# Reshaping a nanobody against a staphylococcal BRO-N domain

The surface we are looking at is mostly helical, with exposed aromatic and aliphatic side chains bordered by acidic residues and arginines. It belongs to our target, a BRO-N domain-containing protein from Staphylococcus, and the binder modelled over it was a nanobody.

The target, possibly one domain of the full protein: MIKQIFNDKEIRFIEKEDEYWAVAGDVAKVLGYSHTPHMTRLLDESEKAVHNVVTVKGKQNAVIILEIGIYEAIWNSRRDEAQEF

The starting nanobody: QVQLQESGGGLVQSGGSLRLSCAASRNNGELLVAGWYRQAPGNQRELVASIFRGGKINYVDSVKGRFTISRDIAENTVYLQMNSLNPEDTAVYYCKGFFKHAGDFDFYWGKGTQVTVSS

Computed backbone of the complex, before any changes:
């Protein structure tokens, strides 16, 4: 599991089947979505999966999204804005 | 730095058609997402249509069935075919692109092209 820092927030990445996936909840926090499903409902089912992620509280199932799903989420989070990211 | 340049705007009568083009120059990255926005006088800029790598397309409800967004990957160009135009479509139309470069990601805006639809 790889961790990256964006805007002082951590995004967890998981390698699965030779692809990198991000924990959806982490992306949603970075992008300012109040609820992760508001972000993920806009993504194709092929861009989402459920994966067991290890936390300090033990193993938990989490929604993960493909790298391209991150780009879609970024785009969707700024779709109504007229300014640079 | 990527530069986006729109073309194809102009004056057209109600019911007419226009095709907008957005070409990227000085591009050393991959276009992940592109979209068309418009801004009418006194209004905020609004998304009209977007197209993602892989072909996923979104439209705002007011243009569905009349506008078609597309891209030419080889020419790195994005198009907006605008049919059945009405005066409410009058606006400056802007292209926006989200690019992946080596080690970085950036958004770029074009300078806009005026579309005027007369009654």
């Amino acid at each position: 599991m790889i961790k990256q820092i964006f805007n002082d927030k951590e995004i967890r990445f998981i390698e699965k089947e030779d692809e990198y996936w991000a924990v959806a909840g982490d992306v949603a926090k970075v992008l300012g979505y109040s609820h992760t499903p508001h972000m993920t409902r806009l993504l194709d089912e092929s861009e989402k999966a459920v994966h067991n992620v290890v936390t300090v509280k033990g193993k938990q199932n989490a929604v993960i999204i493909l790298e391209i799903g991150i780009y879609e989420a970024i785009w969707n989070s700024r779709r109504d804005e007229a300014q640079e990211f | 730095q990527v530069q986006l340049q729109e073309s194809g705007g102009g004056l057209v009568q109600s019911g007419g058609s226009l095709r907008l083009s957005c070409a990227a120059s000085r591009n050393n990255g991959e276009l992940l997402v592109a979209g068309w926005y418009r801004q009418a006088p006194g209004n905020q800029r609004e998304l009209v249509a977007s197209i993602f790598r892989g072909g996923k397309i979104n439209y705002v409800d007011s243009v569905k069935g009349r506008f078609t967004i597309s891209r030419d990957i080889a020419e790195n160009t994005v198009y907006l075919q605008m049919n059945s135009l009405n005066p409410e479509d009058t606006a400056v139309y802007y292209c926006k692109g989200f690019f992946k470069h080596a080690g970085d990601f950036d958004f770029y805006w074009g300078k806009g092209t005026q579309v005027t639809v007369s009654s």

Numbering runs sequentially along each chain, without an antibody scheme. Every structure and every effect on binding here was a computer prediction, and none was measured.

At the start, the nanobody gathered hydrophobic side chains around target Y71, I74 and W75, and formed salt bridges to target D44, E67 and E72. Each variant was built from, and compared with, the best design so far, which I'll call the template.

## 1. S50W+K56R+F98L

In CDR2, S50 touched target W75, while K56 paired with target D44 and E72 and hydrogen-bonded to the L42 backbone. In CDR3, F98 lay against target Y71, I74 and W75.

Predicted affinity was higher, and this variant became the template. W50 reached target W75 and R79, R56 bridged to E47 and E72, and L98 kept only I74. The broad indole plausibly covered more surface, but this comparison could not divide the credit among three substitutions.

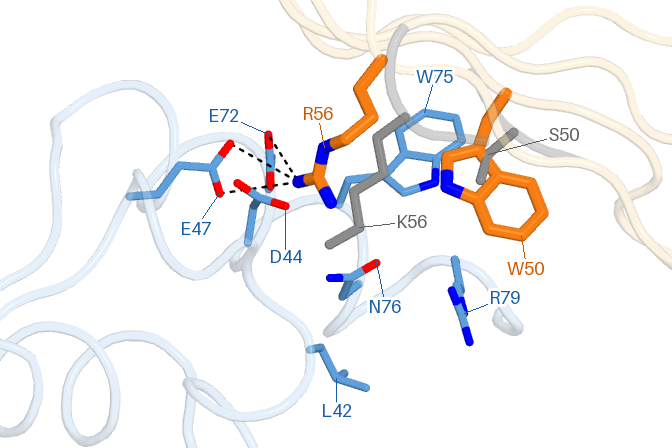
K56R and S50W, with old side chains gray, new ones orange, and target residues including E47, E72, W75 and R79 blue. Here and below, any dashes link polar atoms that lie close in one sampled model; some don't hold up in repeat predictions, and the text doesn't count them.

## 2. V33L

V33, in CDR1, rested against target Y71 and W75. With leucine there, the nanobody was predicted to bind much more weakly, and no reliable binding mode emerged. Perhaps this spot suited a side chain branched close to the backbone, and leucine's more distant fork crowded the rings.

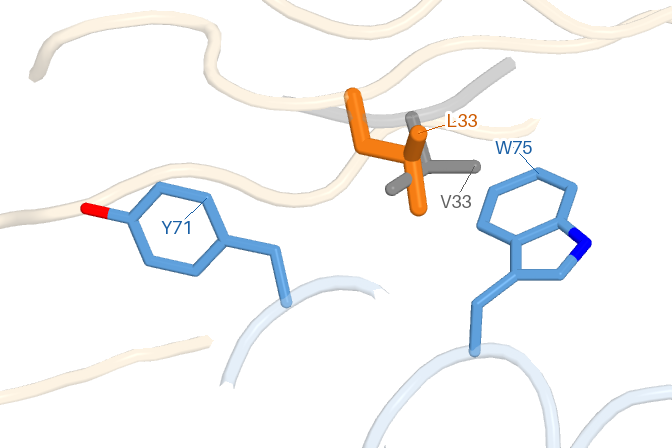
V33L beside target Y71 and W75.

## 3. F52Y

In CDR2, F52 contacted target E72 and W75. Adding a hydroxyl was predicted to be helpful, and the substitution was carried forward. Y52 kept target E72, gave up W75 and hydrogen-bonded to N76, while nearby packing rearranged. That new bond probably explained the gain.

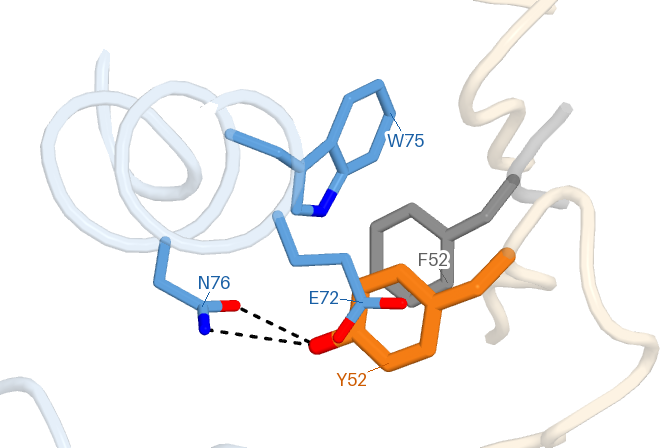
F52Y with target E72, W75 and N76.

## 4. L98N

By now, L98 in CDR3 sat against target Y71 and W75. Asparagine was predicted to be very harmful, leaving the nanobody without a dependable placement. It is close to leucine in size, but its amide needs hydrogen-bond partners, which this greasy patch likely could not supply.

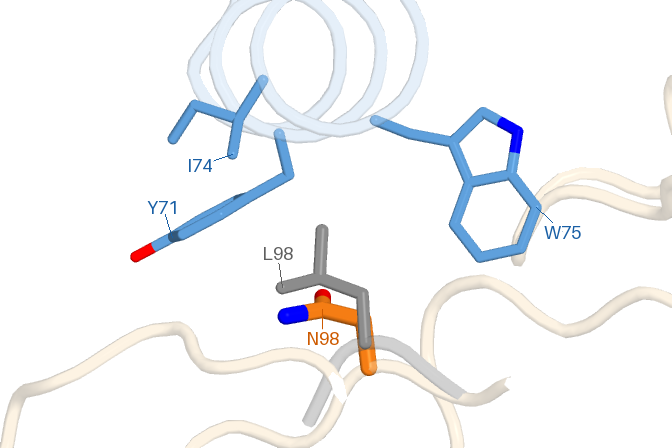
L98N overlaid on the template's pose, near target Y71, I74 and W75.

## 5. Y52W

Back in CDR2, tryptophan replaced the tyrosine that touched target E72 and bonded to N76. Predicted affinity was far lower, and the complex could not be modelled with confidence. The larger ring may have fitted poorly, and it lacked the hydroxyl that had reached target N76.

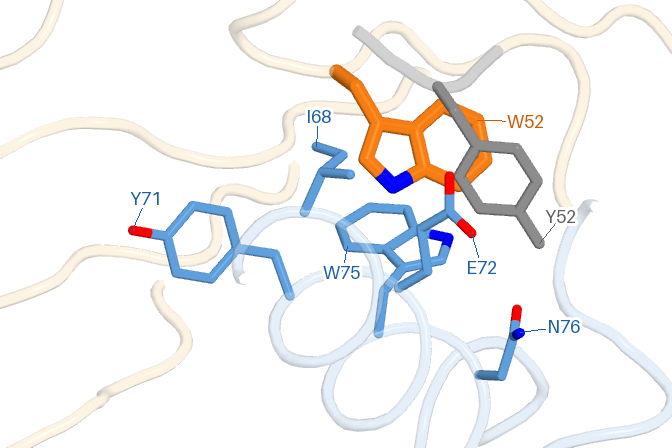
Y52W among target I68, Y71, E72, W75 and N76.

## 6. Y52K+G97D+L98R

Here three positions became charged. Y52 had engaged target E72 and N76; in CDR3, G97 had grazed target W75, and L98 had covered Y71 and W75.

The variant was predicted to bind far more weakly. It had no trustworthy pose to inspect. Burying charge against aromatic rings was a likely cost, though any of the three could have been responsible.

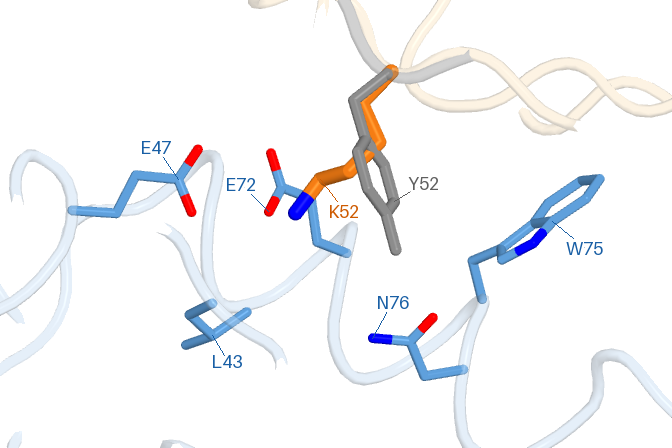
Y52K overlaid on the template's pose, near target E47, E72, W75 and N76.

## 7. W50S

W50, which spanned target W75 and R79, was returned to its original serine. This was predicted to be strongly harmful.

Serine still touched target W75 and even hydrogen-bonded to it, but the pose shifted, and framework residues Y37 and L47 lost contacts with target R79. Because it came alone, this reversal showed that the template depended on tryptophan, probably as a brace.

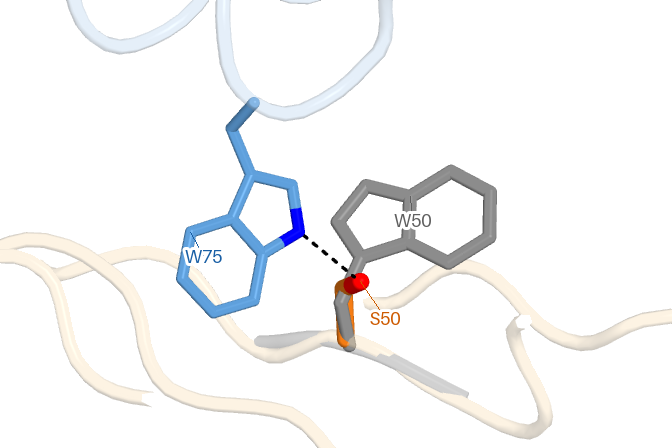
W50S at target W75, with the template overlaid on the new pose.

## 8. V33I+R53L+G54D

V33 touched target W75; in CDR2, R53 touched target I68, and G54 had no consistent partner. The combination was predicted to be harmless but offered no gain, so the template stayed.

I33 spread over target Y71, E72 and W75, while L53 lost contact. D54 met target I68 but sat near the like charges of E47 and E72, and the bond from Y52 to target N76 disappeared. Gains and losses may have cancelled. Notice that isoleucine shares valine's early branch.

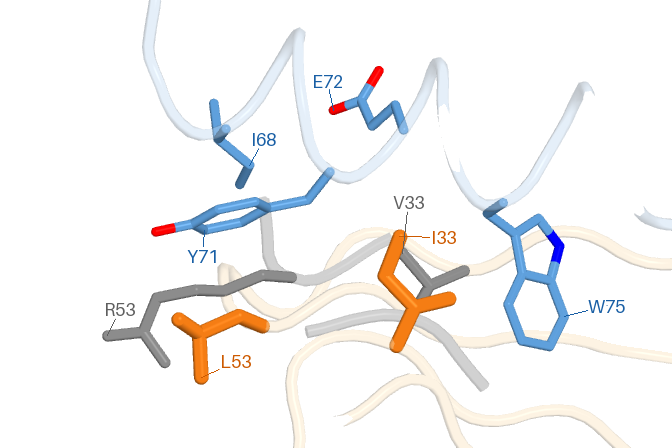
V33I and R53L with target I68, Y71, E72 and W75.

## 9. L32M

L32, in CDR1, leaned on target I68 and Y71. The methionine variant was predicted to bind more tightly and became the template.

M32 had the same partners, but Y37 regained target W75 and L98 regained target I74. The flexible, unbranched chain may have let the rest of the interface settle.

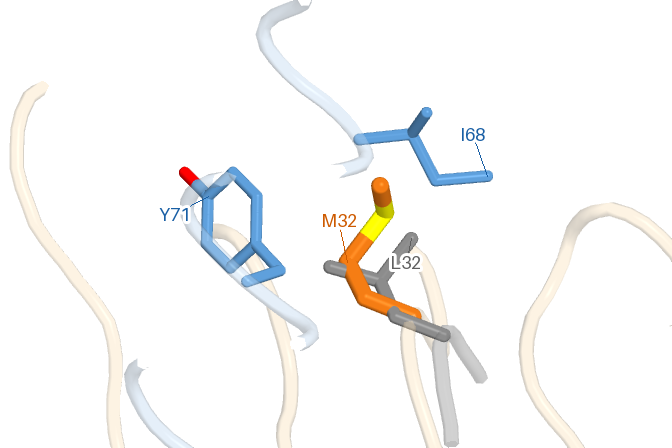
L32M against target I68 and Y71.

## 10. G54S

G54 only brushed target I68. With serine, predicted affinity was higher, and the substitution was kept. S54 lay at the fringe of target E47, I68 and E72, too lightly for the contacts to explain the result. It may have steadied CDR2.

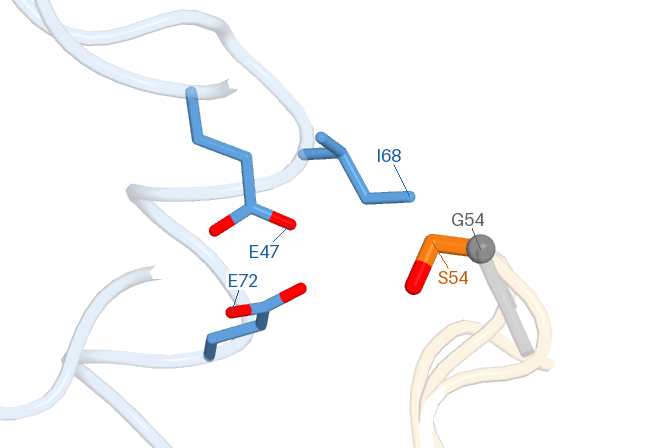
G54S near target E47, I68 and E72.

## 11. L98A

In this template, L98 touched target Y71, I74 and W75. Trimming it to alanine made predicted affinity much lower. A98 reached only target W75, and binder F105 lost target I5. Apparently this position needed bulk as well as a nonpolar character.

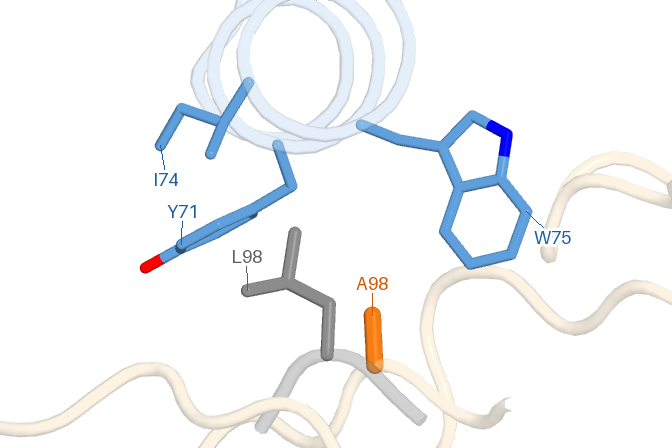
L98A facing target Y71, I74 and W75.

## 12. A34V+R56L+F107Y

A34 in CDR1 skimmed target W75. R56 touched target D44 and paired with E47 and E72, while F107 in CDR3 covered target I74, W75 and R78.

Together, the substitutions were predicted to be very harmful. V34 remained marginal, L56 had no stable partner, and Y107 kept target W75 and hydrogen-bonded to the I74 backbone. S54 gained a bond to target E72, but K96 lost one to the target's R78 backbone. The missing salt bridges were a plausible cause, although R56L was never tried alone.

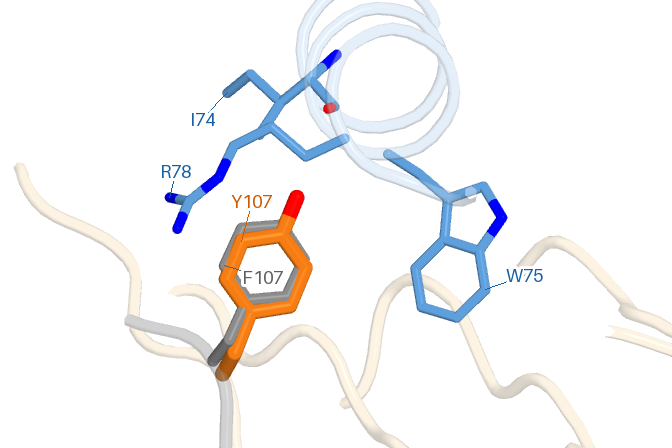
F107Y with target I74, W75 and R78.

## 13. F105W

F105, in CDR3, lay across target I5, Y71 and I74. Tryptophan left predicted affinity about the same and was not adopted. W105 kept target Y71 and I74 and exchanged I5 for F6, suggesting room for a larger ring but little reward.

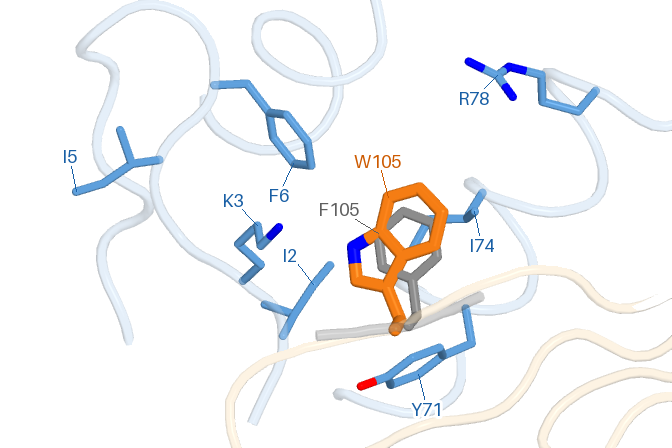
F105W among target I5, F6, Y71 and I74.

## 14. M32L+K100D+F105I

All three old residues touched target Y71. In CDR3, K100 also paired with target E67, and F105 reached target I5 and I74.

This variant was predicted to bind more weakly. L32 kept target Y71, I105 met target I2 and Y71, and D100 made no lasting contact. Reversing the charge probably hurt, but losing the methionine or the ring could also have contributed.

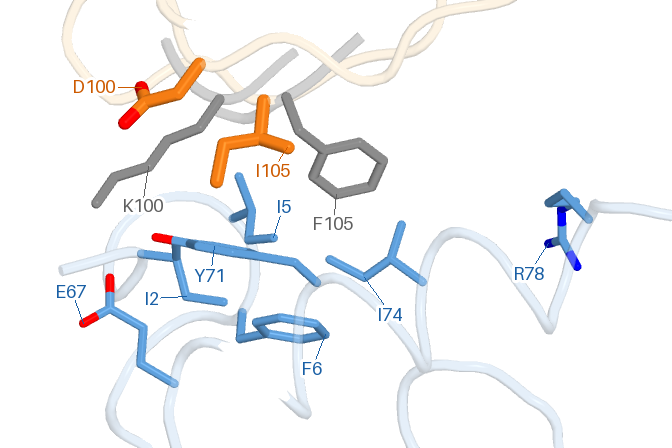
F105I and K100D with target I2, I5, E67, Y71 and I74.

## 15. G35R

G35, in CDR1, made only glancing contact with target W75. Arginine was predicted to be severely harmful, and no convincing complex formed. There was probably no space for a long side chain, and target R78 and R79 may have repelled its charge.

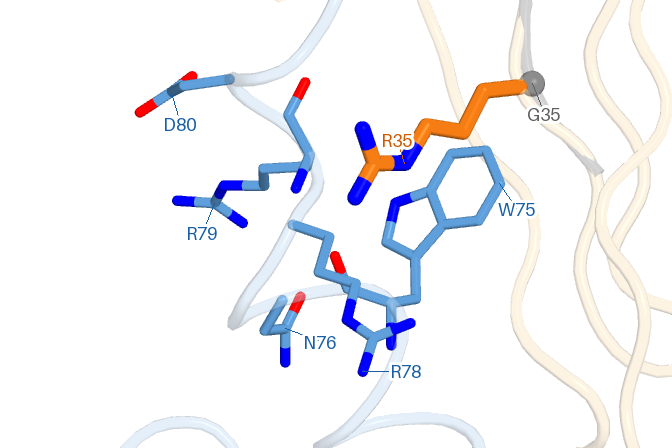
G35R overlaid on the template's pose, near target W75, R78 and R79.

## 16. W50V+S54I+K100H

W50 covered target W75 and R79, S54 bordered target E47, I68 and E72, and K100 engaged target E67 and Y71.

Predicted affinity was far lower, with a pose too uncertain to interpret. Losing the large ring echoed W50S, though the other two substitutions could have shared the blame.

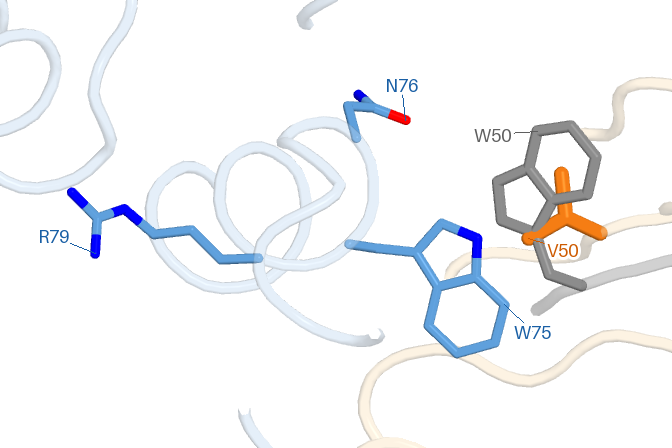
W50V with target W75, N76 and R79.

## What this target wants from a binder

The best design was variant 10, carrying L32M+S50W+F52Y+G54S+K56R+F98L. It was predicted to bind far more tightly than the starting nanobody, through a confidently modelled interface.

Its sequence: QVQLQESGGGLVQSGGSLRLSCAASRNNGELMVAGWYRQAPGNQRELVAWIYRSGRINYVDSVKGRFTISRDIAENTVYLQMNSLNPEDTAVYYCKGLFKHAGDFDFYWGKGTQVTVSS

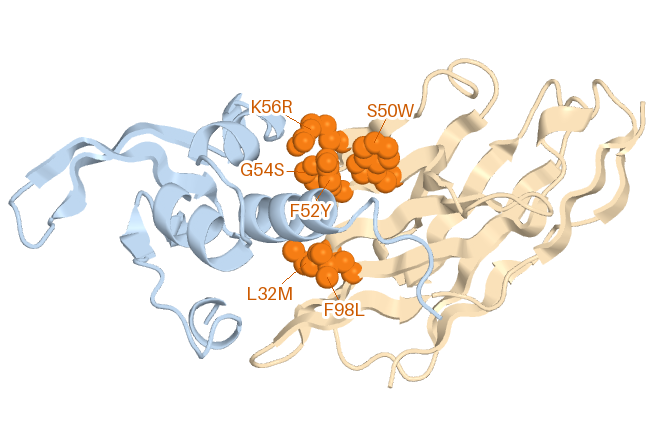
The final complex, with the target pale blue, the binder pale orange and side chains that differ from the start as orange spheres.

So what did the predictions favor? First came a close hydrophobic fit around target Y71, I74 and W75. On the binder, that meant tryptophan at 50, a substantial nonpolar residue such as leucine at 98, methionine at 32, and valine or perhaps isoleucine at 33. Phenylalanine at 107 and either phenylalanine or tryptophan at 105 completed the cover.

Around that core, they favored tyrosine at 52 to reach target N76, and serine at 54. Positive charges at 56 and 100 complemented target E47, E72 and E67, although that evidence came only from combined substitutions.

The predictions argued against shrinking binder positions 50 or 98, making 98 polar, or placing leucine at 33, arginine at 35 or tryptophan at 52. Near target W75, both too much side chain and too little appeared costly.